# Recognition of a CRP-like cAMP-binding protein by a helical minibinder

The surface that the binder covered on this CRP-like cAMP-binding protein from Dinghuibacter was a largely helical patch of aliphatic and aromatic side chains, bordered by strands and loops bearing several arginines.

Target sequence: MNDFFNTINDIVPLAKEVQMALAKTIRILRLERGQPWIREGDSAHHLAFISEGYLRKYRLREGREVTEGFYFDNAFAADLPPVLTGRPVRCSLVAMERTELFLLPYAVLGMLARDHPSIEHLVRTLVERDFIAWYYRYMELLTTPLPERYVQFVQDHPLVLERAEARHVATFLGMTNQQFSRARAGHA

Starting binder, 68 residues: MNIKDLSNRQKIGFVFVLKRIVSGDDFDEDDDELEAFKISPDLIEVMLKMAKKHGKKKLTKKLKKLKK

In silico complex, binder last:
């Protein structure tokens, strides 16, 4: 709980009564390694804060997993398009180790944001951060050759390389396992 | 186009389109998901350039339809 409010206060300070209102909405979900929080086809109703562990977001392509992102402790995780489209989620989010989530219902966040500019500011900042991370990732996948793509990833996301499995990082970068191994060997 | 001027809805929509371009999936022209993002004309032009460059014929057609 301290890490949750410390993370939020680094974005926008919340008055005590706003913090209490937000805390009332939280439900704690604990996941073991391999357990999903969200499965493709579900309806998405919650934003998650990861208090411990990490989640991997992935989609199936022709029966193969393609990693779309990693969400580590002290970060927020969500699948945002369904909030606007009303369609089921197109990806899965799975715990890669023992993970604890603080779940916040979107409906309650929406209500709080109408009454509290600080919550509205928080939501706007979280969407912007998610956009920046994904925008640059996809622009890199579209424009950056494979050897440079690996080098930029190592520079920008060293924690991911230390915690995540190589095969999942490979699909995240749009590489085969062989391409990833060659890029890593050539970088050394 | 200034990314800072995009609304939350437009940011979410832009990432949604980029992901579909990167993944190799094309859009069905009957897919109404893009309407939910209320994409501005300026953003549609950026998306059109990218869709054409990457051979996404169905997405290109859909984006031209949204432009009106």

All structures and binding outcomes here were computed predictions, not measurements.

The binder's first helix lay across target L80, P81, L84 and V127 and continued along F131, W134, Y135 and Y138 toward R59 and R61. Its second helix met target T85, R87 and R90, and its third reached M139 and L142. Each design was made from, and compared with, the best so far, called the incumbent.

## I12->F + F14->E + R20->K

The prediction was that I12->F + F14->E + R20->K greatly weakened binding. In the binder's first helix, I12 had rested against target L80, P81, L84 and V127, and F14 against F131 and Y135. The variant could not be placed reliably, but added bulk and a new charge may both have suited this nonpolar surface poorly.

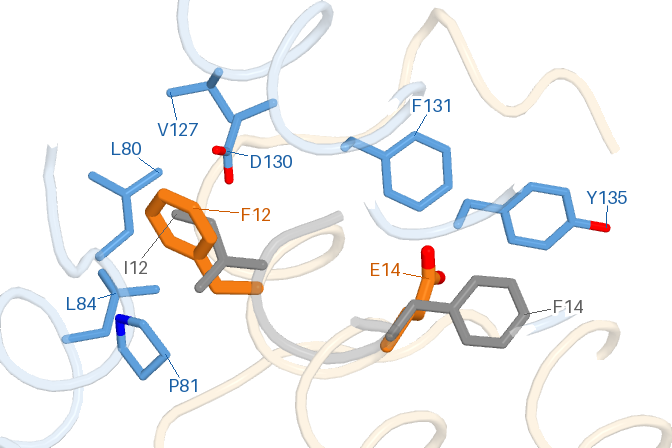
I12->F + F14->E overlaid on the incumbent's pose near target L84, F131 and Y135, with old side chains gray, new ones orange and target residues blue. Each close-up shows one of several predicted models, with close polar atoms joined by dashes; the discussion ignores those that don't recur across predictions.

## K11->I + I12->L + F16->H

Set against the incumbent, K11->I + I12->L + F16->H was far inferior in predicted binding. The original first-helix residues had covered target F131, the patch around L84, and P81, respectively. No dependable pose emerged to show which replacement did the harm.

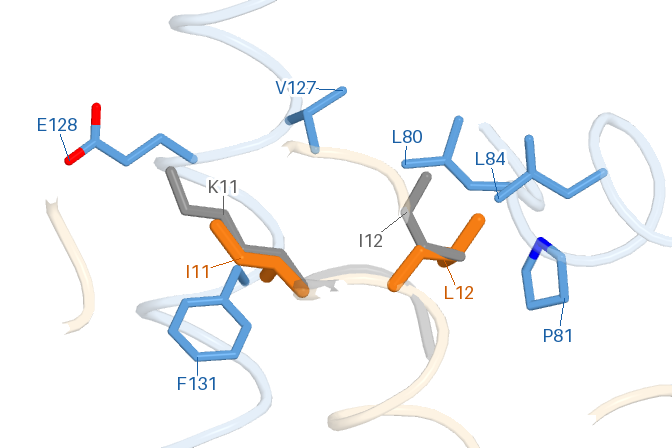
K11->I + I12->L overlaid on the incumbent's pose near target L84, V127 and F131.

## R20->P + D32->E

Following R20->P + D32->E, the modelled complex was much less stable. Binder R20 had sat near the like charge of target R90, while D32 in the second helix paired with target R87. The new pose was uncertain; proline, lacking a backbone hydrogen-bond donor, may have distorted the first helix.

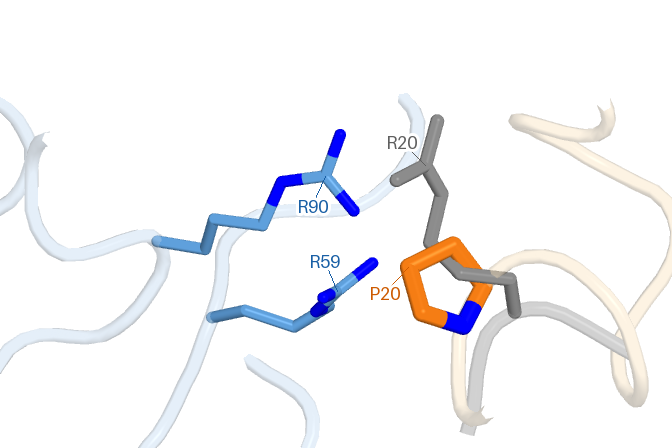
R20->P with target R59 and R90.

## R9->K + I12->Y + L18->Y

Adding R9->K + I12->Y + L18->Y was predicted to make binding much weaker. Binder R9 and I12 had both touched target L84, and L18, farther along the helix, had met Y135 and Y138. Two bulky tyrosines plausibly crowded this face, although there was no trustworthy pose to confirm it.

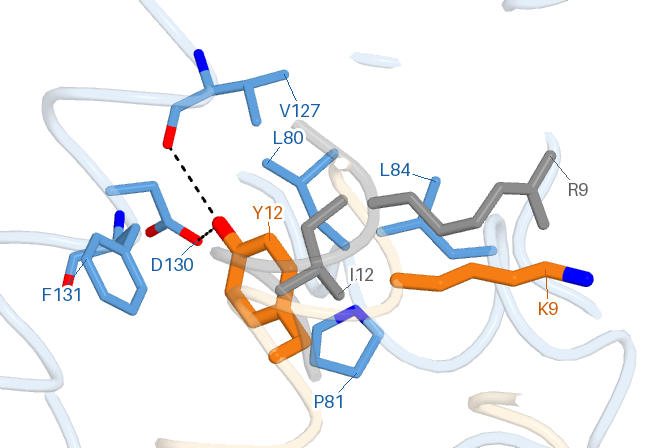
R9->K + I12->Y with target L80, L84 and V127.

## D25->V + H54->W

With D25->V + H54->W in place, computed binding fell sharply, and the binder's position was unresolved. Valine could not keep the salt bridges from binder loop residue D25 to target R59 and R61. Tryptophan may also have been too large where the third helix met target L142.

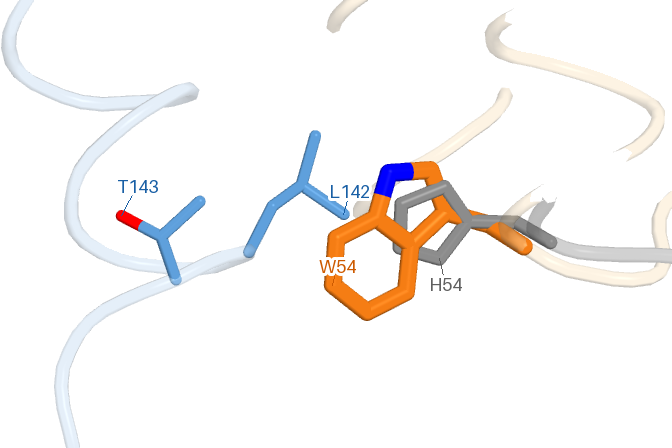
H54->W with target L142 and T143.

## V15->Y + H54->L

Predicted affinity following V15->Y + H54->L turned out much lower, with no settled pose. Binder V15 had fitted against target F131 and W134, and H54 against L142. A tyrosine midway along the first helix may have held it away from the target.

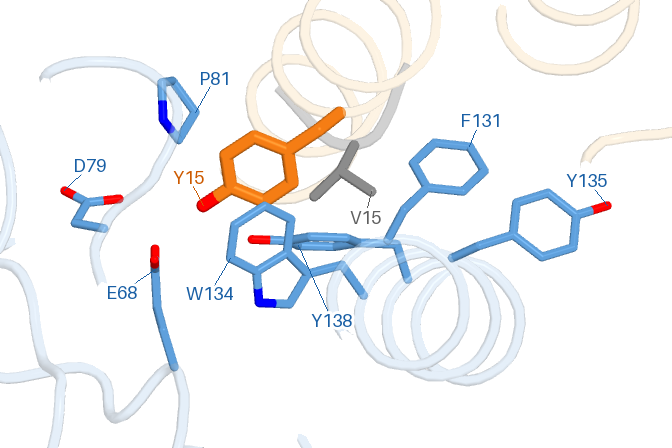
V15->Y with target P81, F131 and W134.

## R9->L + K19->Y + S23->E

The forecast for R9->L + K19->Y + S23->E was a severe weakening of binding. Along the binder's first helix, R9 had touched target L84, K19 had formed a salt bridge with E68, and S23 a backbone hydrogen bond with R61. Tyrosine could not preserve that ion pair, but the pose was too doubtful to identify a cause.

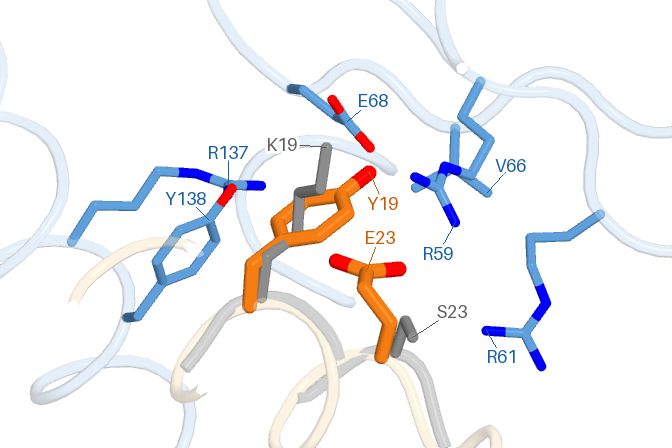
K19->Y + S23->E overlaid on the incumbent's pose near target R59, R61 and E68.

## I12->F + D31->Y

Compared with the incumbent, still the starting binder, I12->F + D31->Y was inferior in predicted binding. Binder F12 retained target L80, P81 and L84 but exchanged V127 for D130 and F131. Meanwhile binder F14 lost target F131 and binder F16 lost P81, suggesting that the larger ring displaced its neighbours. Binder loop residue D31 had only grazed target R87 and R90, and tyrosine found no lasting partner.

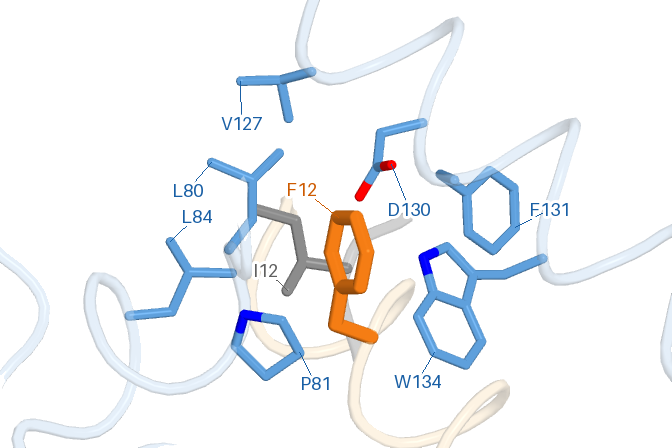
I12->F with target L80, P81, L84 and F131.

## K11->L + R20->Q

Following K11->L + R20->Q, the modelled complex was far more stable, and this design became the incumbent. Binder K11 had touched only target F131, whereas leucine also reached V127 and E128. Glutamine at binder position 20 removed a positive charge beside target R90. Binder I3, L6 and N8 gained hydrogen bonds to target R124, although binder K19 lost its salt bridge to E68. Broader nonpolar packing and reduced repulsion probably contributed, but their shares could not be separated.

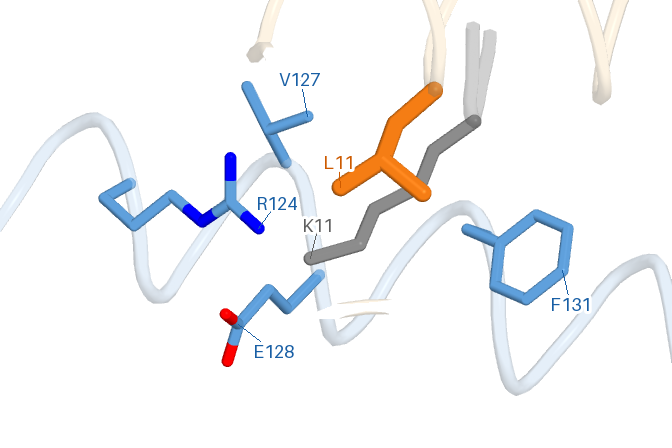
K11->L with target R124, V127, E128 and F131.

## R9->F + D31->Q

Adding R9->F + D31->Q made predicted binding weaker. Phenylalanine lay against target L84 as the arginine had. In the new incumbent, however, binder D31 formed salt bridges with target R87 and R90, and neutral glutamine held neither, a likely source of the decline.

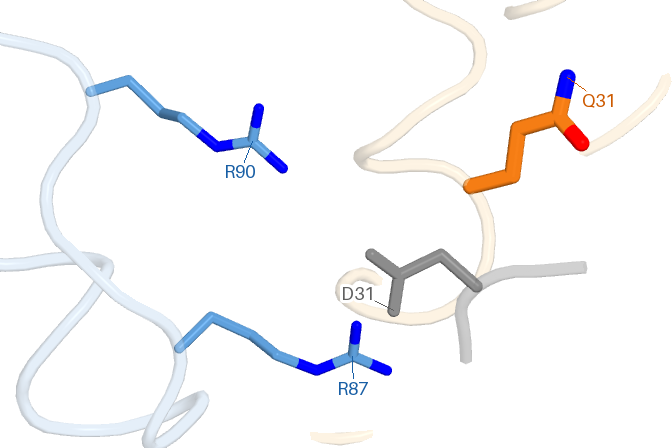
D31->Q with target R87 and R90.

## R9->Y + L11->M + L18->P

With R9->Y + L11->M + L18->P in place, computed binding dropped steeply. Binder L18 had contacted target F131, W134, Y135 and Y138, so proline probably sacrificed both packing and helical regularity. Without a credible pose, the effects at binder positions 9 and 11 remained unknown.

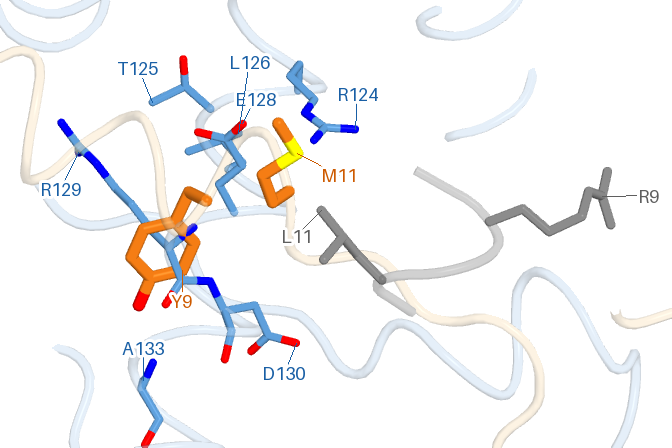
R9->Y + L11->M overlaid on the incumbent's pose, with target R124, E128 and D130.

## I12->M + A36->E + M50->A

Predicted affinity following I12->M + A36->E + M50->A came out lower. Binder M12 kept isoleucine's partners, and E36 in the second helix gained a salt bridge to target R87. In the third helix, however, A50 scarcely reached target Y138, while binder L18 lost F131 and binder D25 lost its bridge to R59. These losses may have outweighed the new ion pair.

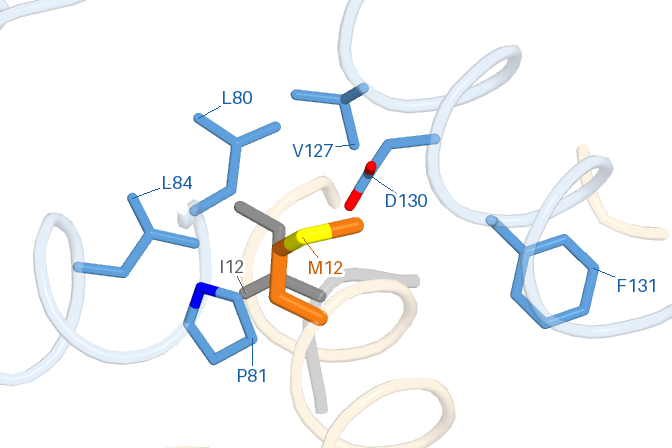
I12->M with target L80, P81, L84 and V127.

## I3->L + F16->D + K19->Q

The prediction was that I3->L + F16->D + K19->Q weakened binding greatly. In the binder's opening loop, L3 kept its backbone bond to target R124 but lost E128. Binder Q19 replaced a salt bridge to target D79 with a hydrogen bond. Binder D16 stayed on target P81 and gained a bridge to R87. The contacts did not explain so large a decline; the cost of stripping water from a carboxylate beside proline was one possibility.

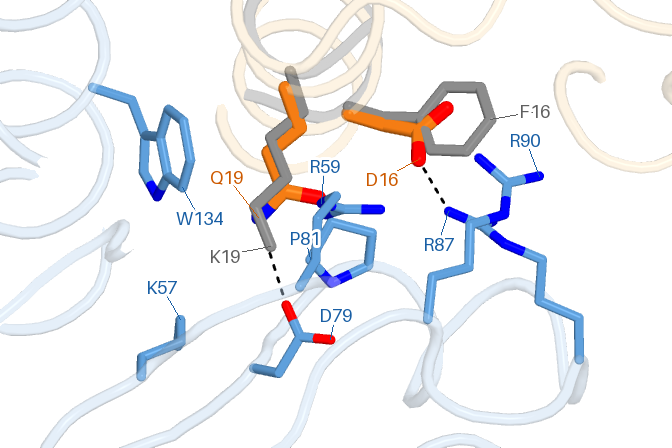
F16->D + K19->Q with target D79, P81, R87 and W134.

## K19->Q + V22->I + F27->I

Set against the incumbent, K19->Q + V22->I + F27->I was superior in predicted binding, and all three replacements were carried forward. Near the end of the first helix, the larger I22 kept target W134 and Y138, adding R137 and a backbone hydrogen bond to R61. Binder Q19 hydrogen-bonded to target D79 without placing a positive charge near target K57, as lysine had. Binder loop position 27 made no consistent contact before or after. Fuller packing and less repulsion were plausible causes, though neither was isolated.

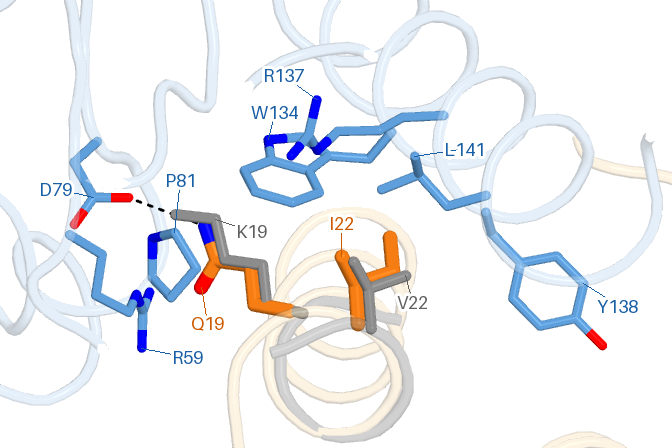
K19->Q + V22->I with target D79, W134, R137 and Y138.

## F14->W + L18->I

Following F14->W + L18->I, the modelled complex was about equally stable, and the incumbent stayed. Binder W14 met target F131 as phenylalanine had, while I18 lost F131 but kept W134, Y135 and Y138. The aromatic surface apparently tolerated this pair of hydrophobic exchanges.

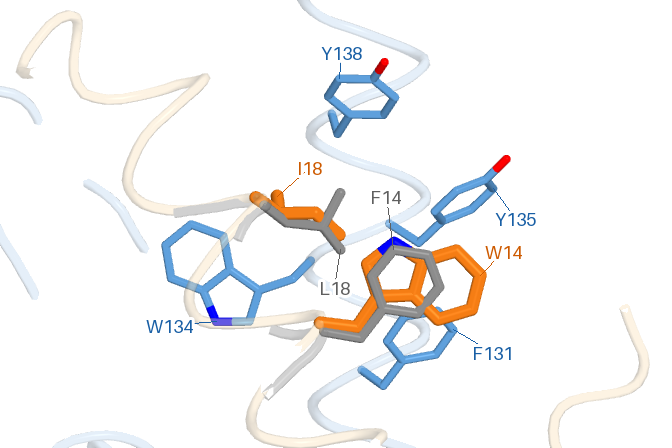
F14->W + L18->I with target F131, W134, Y135 and Y138.

## S23->H + D32->E

Adding S23->H + D32->E made little difference to predicted binding, and neither was kept. Histidine preserved serine's hydrogen bonds and added packing against target R61, E68 and W134. Binder E32 lost the bridge to target R87, however, and binder Q19 its bond to D79, so gains and losses may have cancelled.

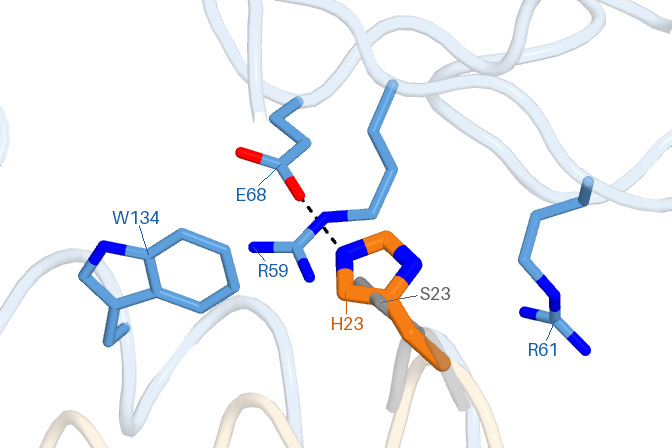
S23->H with target R59, R61, E68 and W134.

## R9->E + F16->D + S23->A

With R9->E + F16->D + S23->A in place, computed binding fell heavily. The new carboxylates sat against nonpolar target L84 and P81, and alanine gave up serine's hydrogen bond to target E68. Binder D32 and E33 also lost their bridges to target R87 and R90. This second large decline involving F16->D cast suspicion on that replacement without proving it responsible.

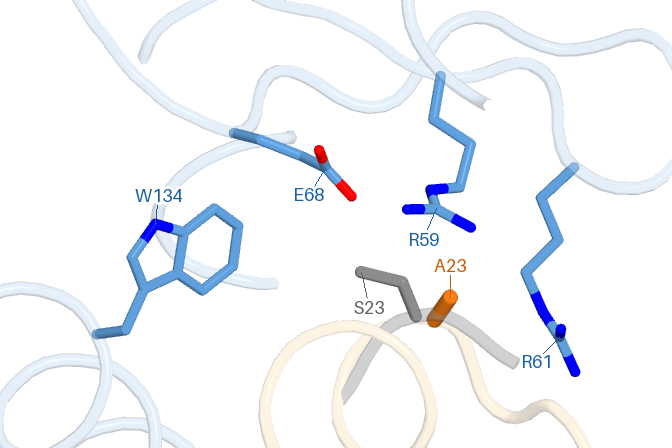
S23->A with target R59, R61, E68 and W134.

## I3->L + K38->D + L43->E

Predicted affinity following I3->L + K38->D + L43->E was essentially unchanged, so the incumbent was retained. Binder L3 matched isoleucine's contacts with target R124 and F131. Binder positions 38, in a loop, and 43, in the third helix, had no regular target partner in either form, which probably explained their tolerance of acidic side chains.

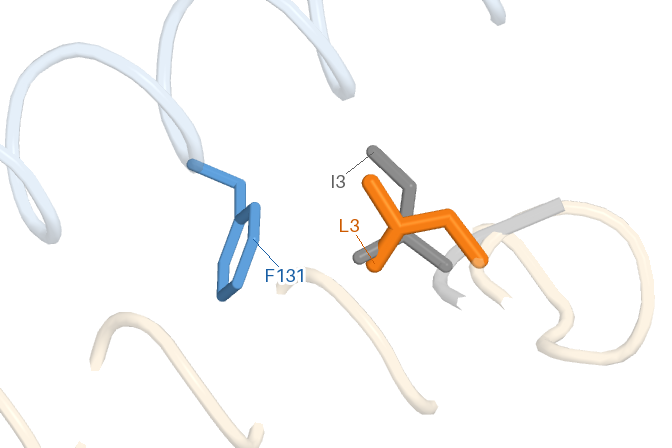
I3->L with target F131.

## The resulting binder

The best design overall carried K11->L + K19->Q + R20->Q + V22->I + F27->I. It was predicted to bind far better than the start, through a confidently modelled interface.

Final sequence: MNIKDLSNRQLIGFVFVLQQIISGDDIDEDDDELEAFKISPDLIEVMLKMAKKHGKKKLTKKLKKLKK

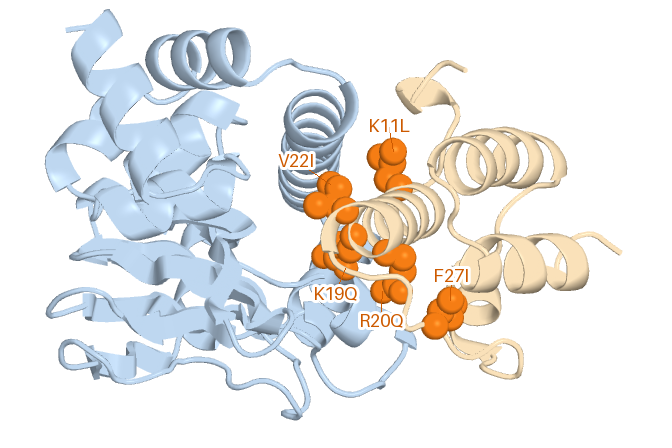
The final complex, with the target pale blue, the binder pale orange and side chains differing from the start as orange spheres.

## What the target asked of a binder

The predictions favored a continuous hydrophobic face on the binder's first helix: leucine at 11 against target V127 and F131, isoleucine at 12 against L80, P81 and L84, a compact valine at 15, and aliphatic residues at 18 and 22 along W134 and Y138. Aromatic residues at binder positions 14 and 16 flanked this face, covering target F131 and P81.

At the basic rim, they favored neutral glutamines at binder positions 19 and 20, a hydrogen-bonding residue at 23 for target E68, and acidic residues at 31 to 33 facing target R87 and R90. Binder I3, L6 and N8 held target R124 through hydrogen bonds, while binder M50 and H54 supported the contact with Y138.

Most replacements were tested only in combination, so the warnings remained inferences. The predictions argued against proline in the first helix, aromatic bulk at binder positions 12 and 15, aspartate at 16, and removal of the acidic loop residues at 25 and 31. A new salt bridge at the rim did not ensure better predicted binding when hydrophobic side chains were given up alongside it.